Q: The target is the ATP-dependent Clp protease proteolytic subunit from Actinomycetes, and the binder is a nanobody. What are the two starting sequences?

A: Residues are numbered sequentially along each chain as shown.
Target: MATVDPAAQDNYIYNRLLKERIIWLGSEVRDENANAICSQLLLLSAENPEKDIYLYINSPGGSVTAGMAIYDTMQFIPNDVVTVATGLAASMGQFLLSSGTKGKRYATPNARILMHQPPAASAARPPISRSRPS
Starting nanobody: EVQLVESGGGLVQPGGSLRLSCAASGRTDSTVMDGWFRQAPGKGRELVASILVINGSTYYPDSVEGRFTISRDNAKRMVYLQMNSLRAEDTAVYYCAAVDLSGSSPSFSYWGQGTQVTVSS

Modelled complex:
């Protein structure tokens, strides 16, 4: 049971997802994971500049500077970037969700999407559709 | 919550075939990958097949490539492992597992109880 190397398992899962052009943002946005995500975006774009890249987001947010690096890279590359919220997309995570290619922004049914607002301004979460592009 | 139950293990002769089944319930939209692992006596677990939920893309290590096939039946909520041309070294407990990306990092977080496969003459 304890003979499986956790680091080897994590590397396998990330590499397997990357082969399918899926990038995972699963934690607070920080310099370290932003650099990795930017590198993955650039690598996938260089591999095929015409195929979609998928960014799955489960993040409470984090560093604005790190998040803007991801955003700028998403806008710089010629690929469509499909964003998918799962679990949580809050603050910088919600910003990156909304920064995906128009018509290619999704959320799973149980995802929570939290926009930054003044506390007195909102009692309801905005809905986000899982509709397919027509 | 994802629950996985394997079946179909047993005793088979070398060169034979066996089909393992994994009944899956409680899947969420964040469940992204199914896999089959095996663990031989005294060895670590090794991945022998995986399949992505989104597009059905499969992976096999060299040791089973061409002999094993993973598949899914969404309507029946089943994951299968077809094992052909079985060899004595395929003897192991086989586990069905799933990756759910709703947590802070991806992992095979859900496991079945395992089913024994014994290849012996």
């Amino acid at each position: 049971m304890a003979t499986v190397d956790p680091a080897a398992q994590d590397n396998y899962i990330y590499n397997r997802l990357l082969k399918e052009r899926i990038i995972w943002l699963g934690s607070e946005v920080r310099d370290e994971n932003a650099n990795a995500i930017c590198s993955q975006l650039l690598l996938l774009s260089a591999e095929n500049p015409e195929k979609d890249i998928y960014l799955y987001i489960n993040s409470p947010g984090g560093s604005v500077t790190a998040g803007m690096a991801i955003y700028d890279t998403m806008q710089f590359i010629p690929n469509d970037v499909v964003t998918v919220a799962t679990g949580l997309a809050a603050s910088m995570g919600q910003f990156l969700l909304s920064s995906g290619t128009k018509g290619k922004r999704y959320a799973t049914p149980n995802a929570r999407i939290l926009m930054h607002q003044p506390p007195a301004a909102s009692a309801a979460r905005p809905p986000i559709s899982r509709s397919r592009p027509s | 919550e994802v629950q996985l139950v394997e079946s179909g293990g047993g005793l088979v002769q070398p060169g034979g075939s066996l089909r393992l089944s994994c009944a899956a319930s409680g899947r969420t939209d964040s469940t992204v990958m199914d896999g089959w692992f095996r663990q031989a006596p005294g060895k670590g677990r090794e991945l022998v097949a995986s399949i992505l939920v989104i597009n059905g893309s499969t992976y096999y290590p060299d040791s089973v490539e061409g002999r094993f096939t993973i598949s899914r039946d969404n309507a029946k909520r089943m994951v299968y492992l077809q094992m052909n041309s079985l060899r004595a070294e395929d003897t192991a407990v086989y586990y069905c597992a799933a990756v759910d990306l709703s947590g802070s990092s991806p992992s095979f977080s859900y496991w079945g109880q395992g089913t024994q496969v014994t290849v012996s003459s």

Q: Where does the nanobody sit, and how far can the claims go?

A: It sits mainly on the target's helix from Asp10 to Glu20, with neighbouring strands carrying Trp24, Tyr56 and Asn58. This surface mixes greasy and aromatic side chains (Tyr12, Ile13, Leu17, Trp24) with charged ones (Arg16, Glu20). In the starting design, the nanobody's Met33, Leu52 and Tyr59 pack on Arg16, Leu101 packs on Trp24, and Phe108 covers Gln9, Tyr12 and Ile13. All structures and outcomes here come from a prediction model; no assay has measured any of them.

Q: The first trial changes CDR1 of the starting design, with D29H. What does it do?

A: Predicted binding is unchanged, so the starting design stays the best design so far. Asp29 packs on the target's Thr108 and Pro109, and His29 does the same. Swapping an acid for an aromatic ring costs nothing visible there, perhaps because neither contact depends on charge.

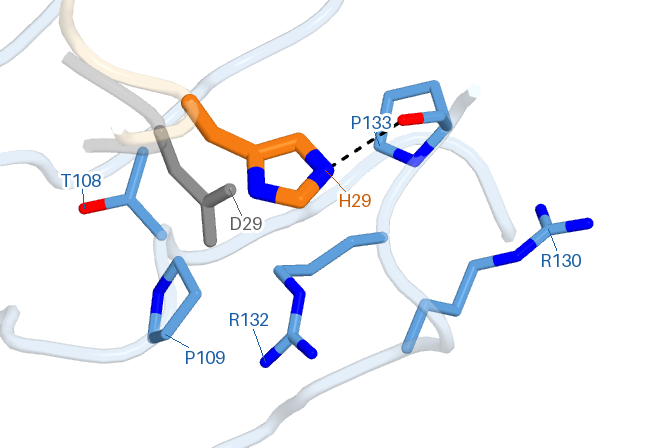
D29H, with the old side chain in gray, the new one in orange and the target's Thr108, Pro109, Arg130, Arg132 and Pro133 in blue. In every panel, a dashed line is a polar contact in that particular model; the text follows the consensus of the predictions, so the two can differ.

Q: Still on the starting design, F108L replaces a CDR3 aromatic with a smaller greasy residue. How does that fare?

A: It is predicted to be strongly harmful and is not kept. Phe108 packs on the target's Gln9, Tyr12 and Ile13, whereas the model finds no reliable placement for Leu108. Leucine is greasy but lacks the flat ring, which may be what this spot misses in the starting design.

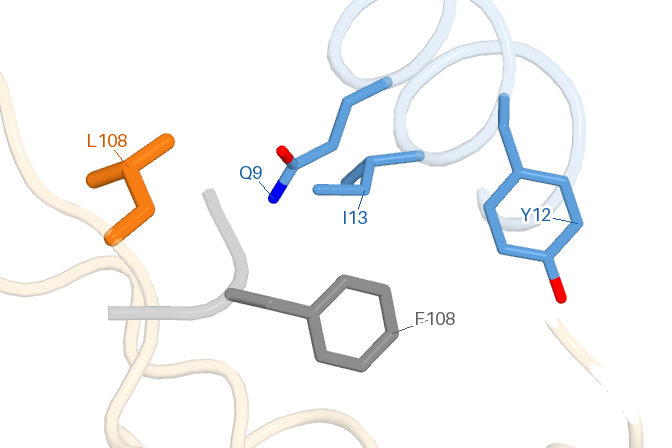
F108L laid onto the earlier design's pose, with the target's Gln9, Tyr12 and Ile13.

Q: The next trial makes two CDR3 mutations in the starting design, L101Y+S107G. What happens?

A: The pair strongly underperforms in silico, and the starting design remains the best design so far. Leu101 had packed on the target's Trp24, while Ser107 only grazed Gln9 and Ile13. With both changed, neither residue is placed with confidence. This trial alone cannot say which mutation is to blame.

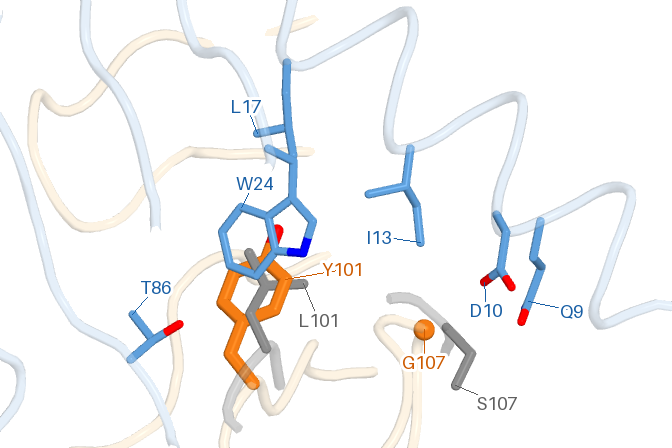
L101Y and S107G, with the target's Gln9, Asp10, Ile13, Leu17, Trp24 and Thr86.

Q: D29H returns, now joined by a CDR2 mutation: D29H+S50D on the starting design. Does the pair change anything?

A: Predicted binding is improved, and this becomes the best design so far. His29 again packs on the target's Thr108 and Pro109. Ser50 had a hydrogen bond to Tyr12; Asp50 keeps it and adds packing and a salt bridge with Arg16. Since D29H alone made no difference, the gain probably comes from S50D, whose negative charge suits the positive arginine.

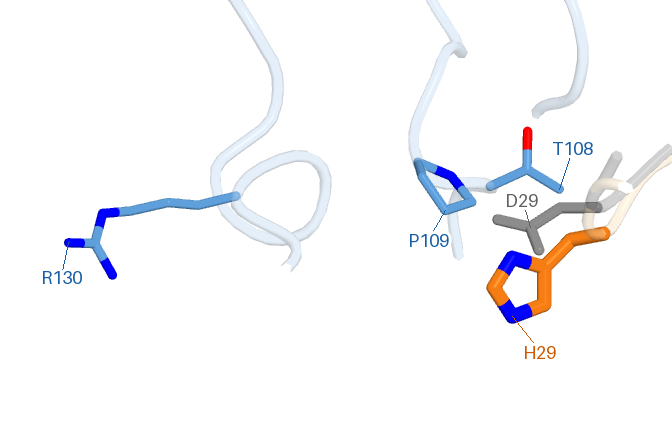
D29H in the double mutant, with the target's Thr108, Pro109 and Arg130.

Q: Starting from that design, D50P puts a proline in the same CDR2 position. What is the result?

A: It is predicted to destabilize the complex strongly, so Asp50 stays. The hydrogen bond to the target's Tyr12 and the salt bridge with Arg16 disappear, and Pro50 has no dependable pose. Proline's side chain is uncharged and nonpolar, so it could replace neither interaction.

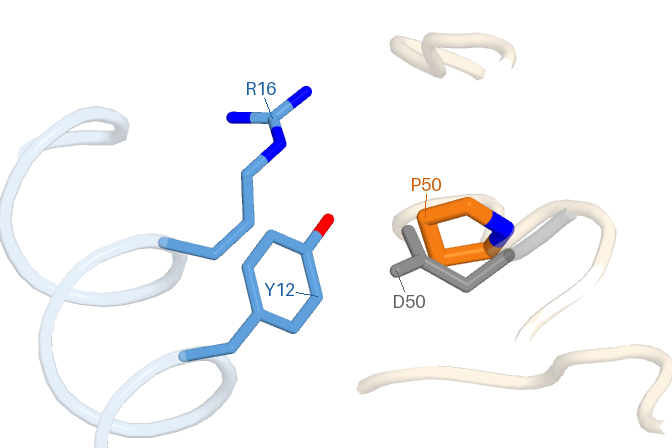
D50P, with the target's Tyr12 and Arg16.

Q: And D50L, which offers a larger greasy side chain there?

A: This too is predicted to be strongly harmful, and it is dropped. Leu50 cannot be placed reliably against the target's Tyr12 and Arg16. As with proline, the likely problem is a nonpolar group where a polar or charged one had been bonding.

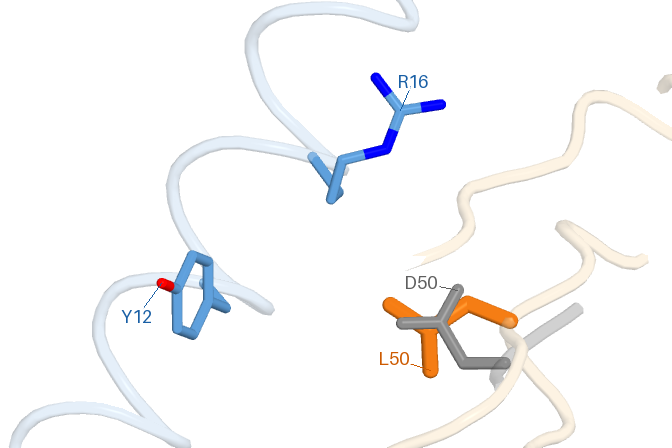
D50L, with the target's Tyr12 and Arg16.

Q: L101Y now comes back by itself, on the best design so far with His29 and Asp50. How does it do?

A: It outperforms its parent in silico and is carried forward. Leu101 touched only the target's Trp24; Tyr101 packs on Tyr14, Leu17 and Trp24 and forms a hydrogen bond to Tyr14. The whole pose shifts, and His29 gains packing on Asn110. Tyrosine's ring and hydroxyl plausibly suit this partly aromatic, partly polar patch.

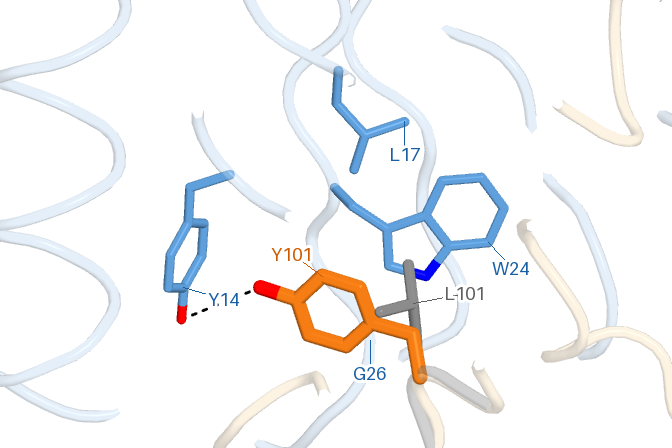
L101Y, with the old binder laid onto the new pose and the target's Tyr14, Leu17, Trp24 and Gly26.

Q: With Tyr101 in place, S107G is tried alone. What follows?

A: Predicted binding is reduced, and Ser107 is retained. Residue 107 merely grazes the target's Ile13 before and after. The losses are nearby: Ser105 gives up its hydrogen bond to the target's Asp10, and Phe108 its packing on Tyr12. Removing the side chain may unsettle this part of CDR3. That makes S107G a likely contributor to the earlier failure alongside L101Y, although the background differs.

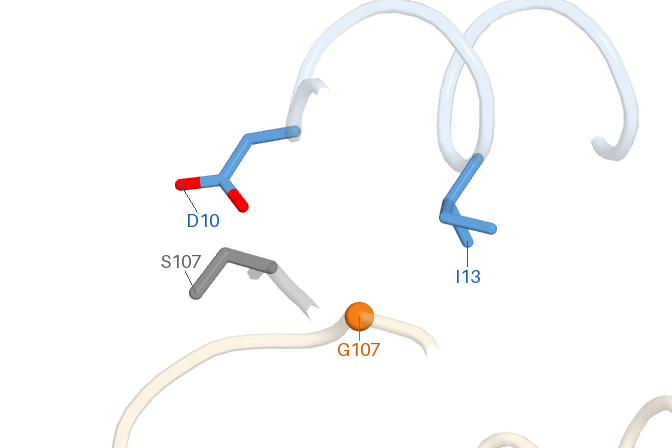
S107G, with the target's Asp10 and Ile13.

Q: Next comes a pair on the best design so far, L52A+Y101F, trimming a CDR2 side chain and removing a CDR3 hydroxyl. What does the model say?

A: The pair is predicted to be strongly harmful and is rejected. Ala52 keeps packing on the target's Glu20 but loses Arg16 and Leu17. Phe101 still packs on Leu17 and Trp24, and adds Ile22 and Tyr56, but loses the hydrogen bond and packing to Tyr14. The pose also shifts, and His29 loses Gly87 and Asn110. A smaller side chain at 52 and a missing hydroxyl at 101 could each contribute; the trial does not separate them.

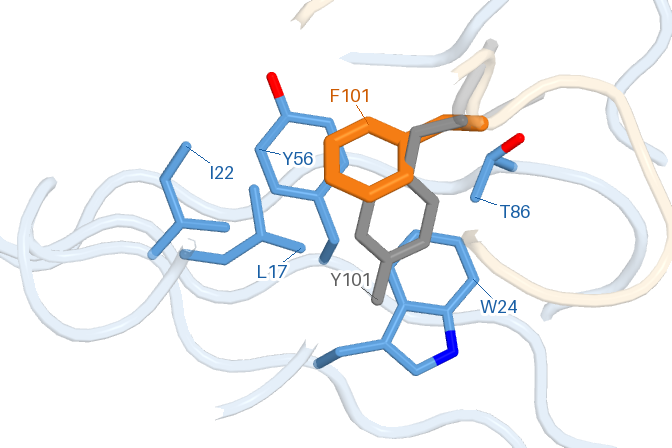
Y101F, with the old binder laid onto the new pose and the target's Leu17, Ile22, Trp24, Tyr56 and Thr86.

Q: Another pair follows, T58E+V99Y, again on the design with Tyr101. Is it any different?

A: It underperforms in silico, and neither mutation is kept. Residue 58 only grazes the target's Arg16 in both versions, and residue 99 packs on Ile13 in both. The visible losses lie in CDR1: His29 leaves Gly87 and Asn110, and Ser30 loses a hydrogen bond to Asn58. These contacts do not reveal which mutation is responsible.

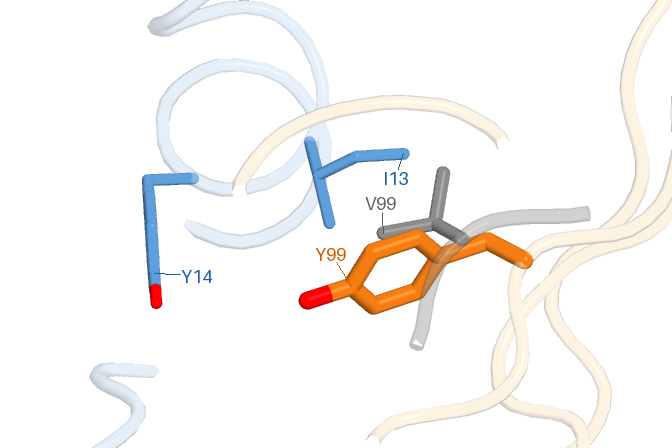
V99Y, with the target's Ile13 and Tyr14.

Q: Position 108 is revisited with F108H on the best design so far. What does histidine do?

A: It is predicted to be helpful, and the design carrying it becomes the best design so far. Oddly, Phe108 packed on the target's Ala7, Tyr12 and Ile13, while His108 holds no steady contact. The pose shifts: Val32 gains Ile13, and Met33 exchanges Arg16 for Tyr12 and Ile13. Other greasy side chains may thus take over some of the lost packing, but the contacts do not really explain the gain.

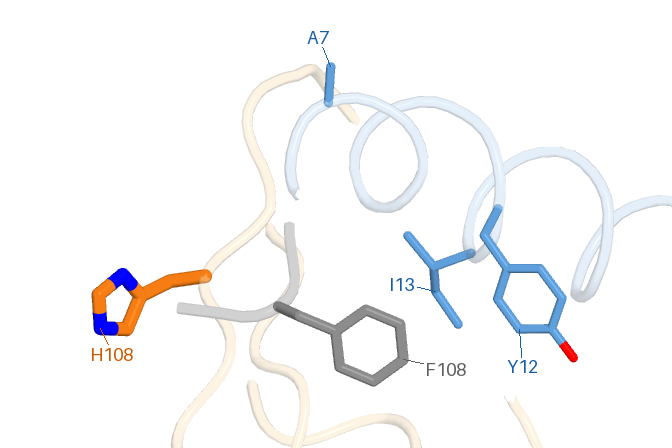
F108H, with the target's Ala7, Tyr12 and Ile13.

Q: On this new design, two CDR2 mutations are made together, L52Q+Y59M. How do they fare?

A: The pair is predicted to destabilize the complex strongly, so both original residues remain. Leu52 had packed on the target's Arg16, Leu17 and Glu20, and Tyr59 on Arg16; neither replacement has a trustworthy pose. Losing a greasy side chain at 52 and an aromatic one at 59 may both matter, but their shares are unknown.

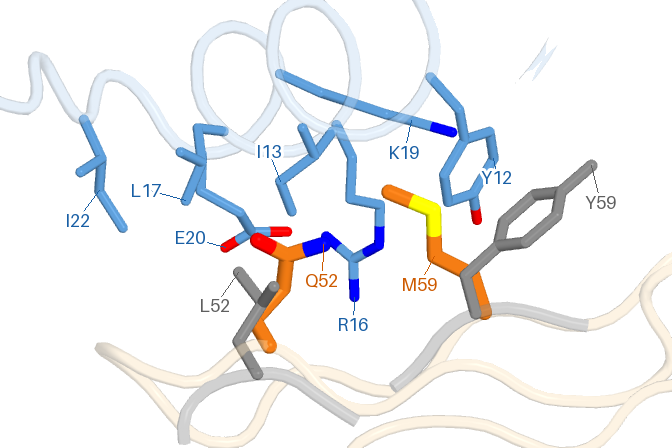
L52Q and Y59M laid onto the earlier design's pose, with the target's Tyr12, Ile13, Arg16, Leu17, Lys19, Glu20 and Ile22.

Q: M33I swaps one greasy CDR1 residue for another on the best design so far. Does that matter?

A: Predicted binding is reduced, and Met33 stays. Ile33 keeps the packing on the target's Tyr12 and Ile13 and even adds Arg16. Elsewhere, Leu52 loses Leu17 and Ser57 loses a hydrogen bond to Arg16, while three framework or CDR3 residues gain contacts. The tally is mixed and does not account for the decline.

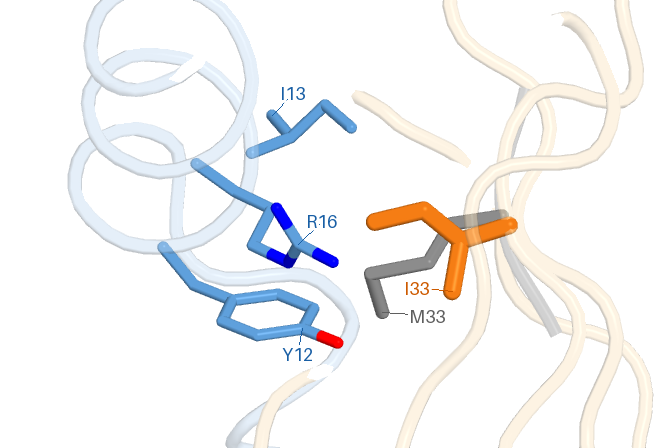
M33I, with the target's Tyr12, Ile13 and Arg16.

Q: One position earlier, V32I adds a little bulk to the same design. What is predicted?

A: A strongly harmful effect, so Val32 is kept. Ile32 still packs on the target's Trp24 but loses Ile13. The pose shifts, and Tyr101 loses Ile13 and Leu17, though Asn55 gains a hydrogen bond to Glu20. The extra size may be poorly tolerated here.

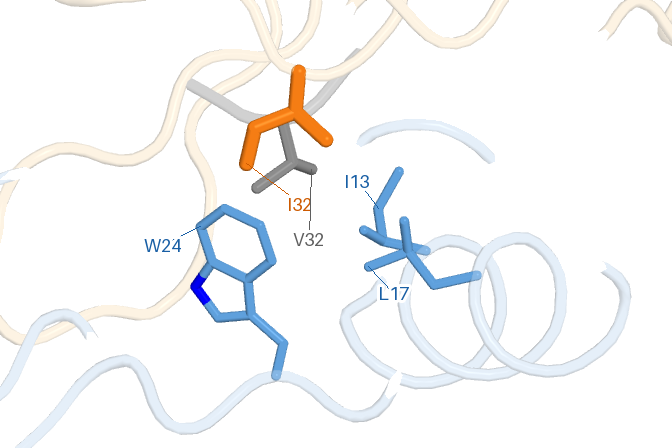
V32I, with the target's Ile13, Leu17 and Trp24.

Q: In CDR2, S57Y exchanges a small polar residue for a large aromatic one. What comes of it?

A: It strongly underperforms in silico and is discarded. The backbone hydrogen bond to the target's Arg16 and the packing on Glu20 survive, but the side-chain hydrogen bonds to Arg16 and Glu20 are lost. Tyrosine is probably too large to replace serine's compact polar contacts.

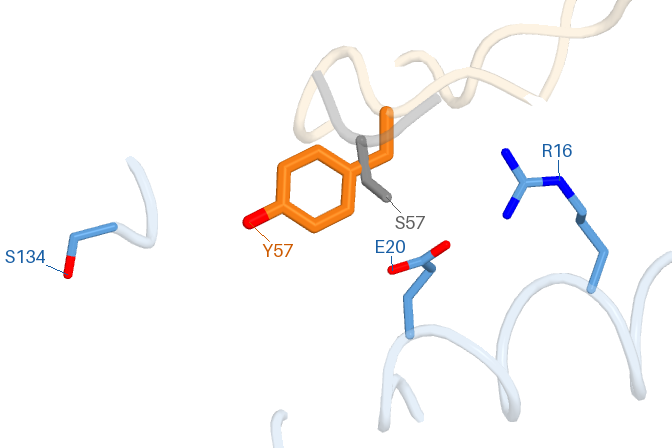
S57Y, with the target's Arg16, Glu20 and Ser134.

Q: M33D places an acid in CDR1 of the best design so far. What is its effect?

A: It is predicted to be strongly harmful, and Met33 remains. Met33 packs on the target's Tyr12 and Ile13, whereas Asp33 has no settled position. A charged side chain is likely a poor substitute for a greasy one beside Ile13.

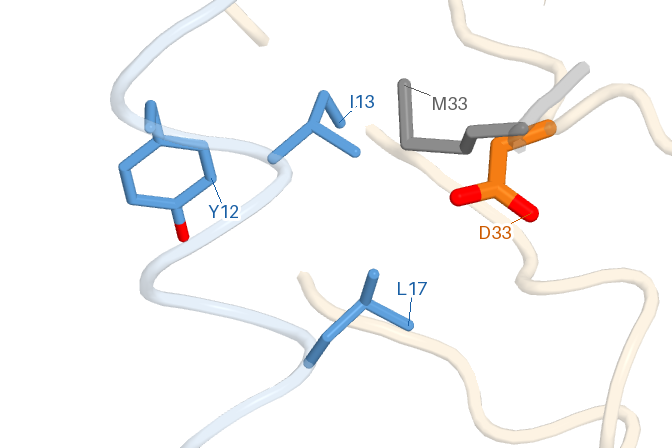
M33D, with the target's Tyr12, Ile13 and Leu17.

Q: Which design ends up best?

A: The one combining D29H, S50D, L101Y and F108H. Its predicted binding is far better than the starting design's, with moderate confidence in the modelled interface.
Final nanobody: EVQLVESGGGLVQPGGSLRLSCAASGRTHSTVMDGWFRQAPGKGRELVADILVINGSTYYPDSVEGRFTISRDNAKRMVYLQMNSLRAEDTAVYYCAAVDYSGSSPSHSYWGQGTQVTVSS

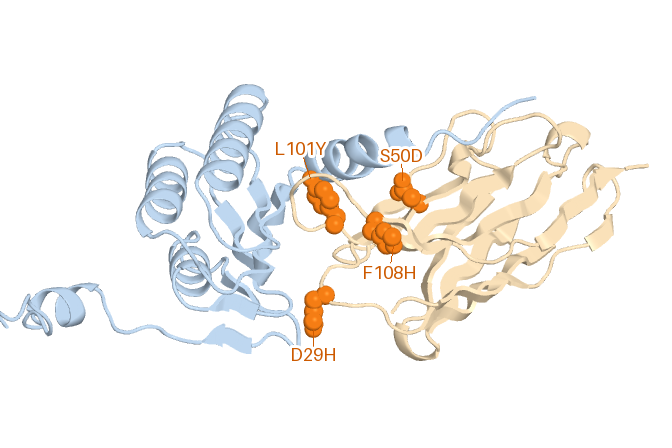
The whole final complex, with the target in pale blue, the nanobody in pale orange and the side chains that differ from the start as orange spheres.

Q: So what does this target want from a binder?

A: The predictions favor matching the helix's charged and greasy sides separately. For the target's Arg16, they favor an acid at nanobody position 50, where proline and leucine fail, and a small polar serine at 57, where tyrosine fails. For Tyr14, Leu17 and Trp24, they favor tyrosine at 101; phenylalanine there was tested only alongside L52A, so its own cost is uncertain.

Around Tyr12 and Ile13, they favor methionine at 33 over isoleucine, and far more over aspartate, with valine rather than bulkier isoleucine at 32. Keeping Leu52 and Tyr59 looks prudent, though both were changed only in pairs. The same doubt covers Thr58 and Val99.

Some positions work less directly. Ser107 is worth keeping despite its faint contact, and position 29 accepts aspartate or histidine equally in the starting design. At 108, histidine is preferred to phenylalanine in the later design, and leucine does badly in the original one, for reasons the contacts leave open. Above all, the predictions advise against greasy residues at 50, charge at 33 and bulk at 32 or 57.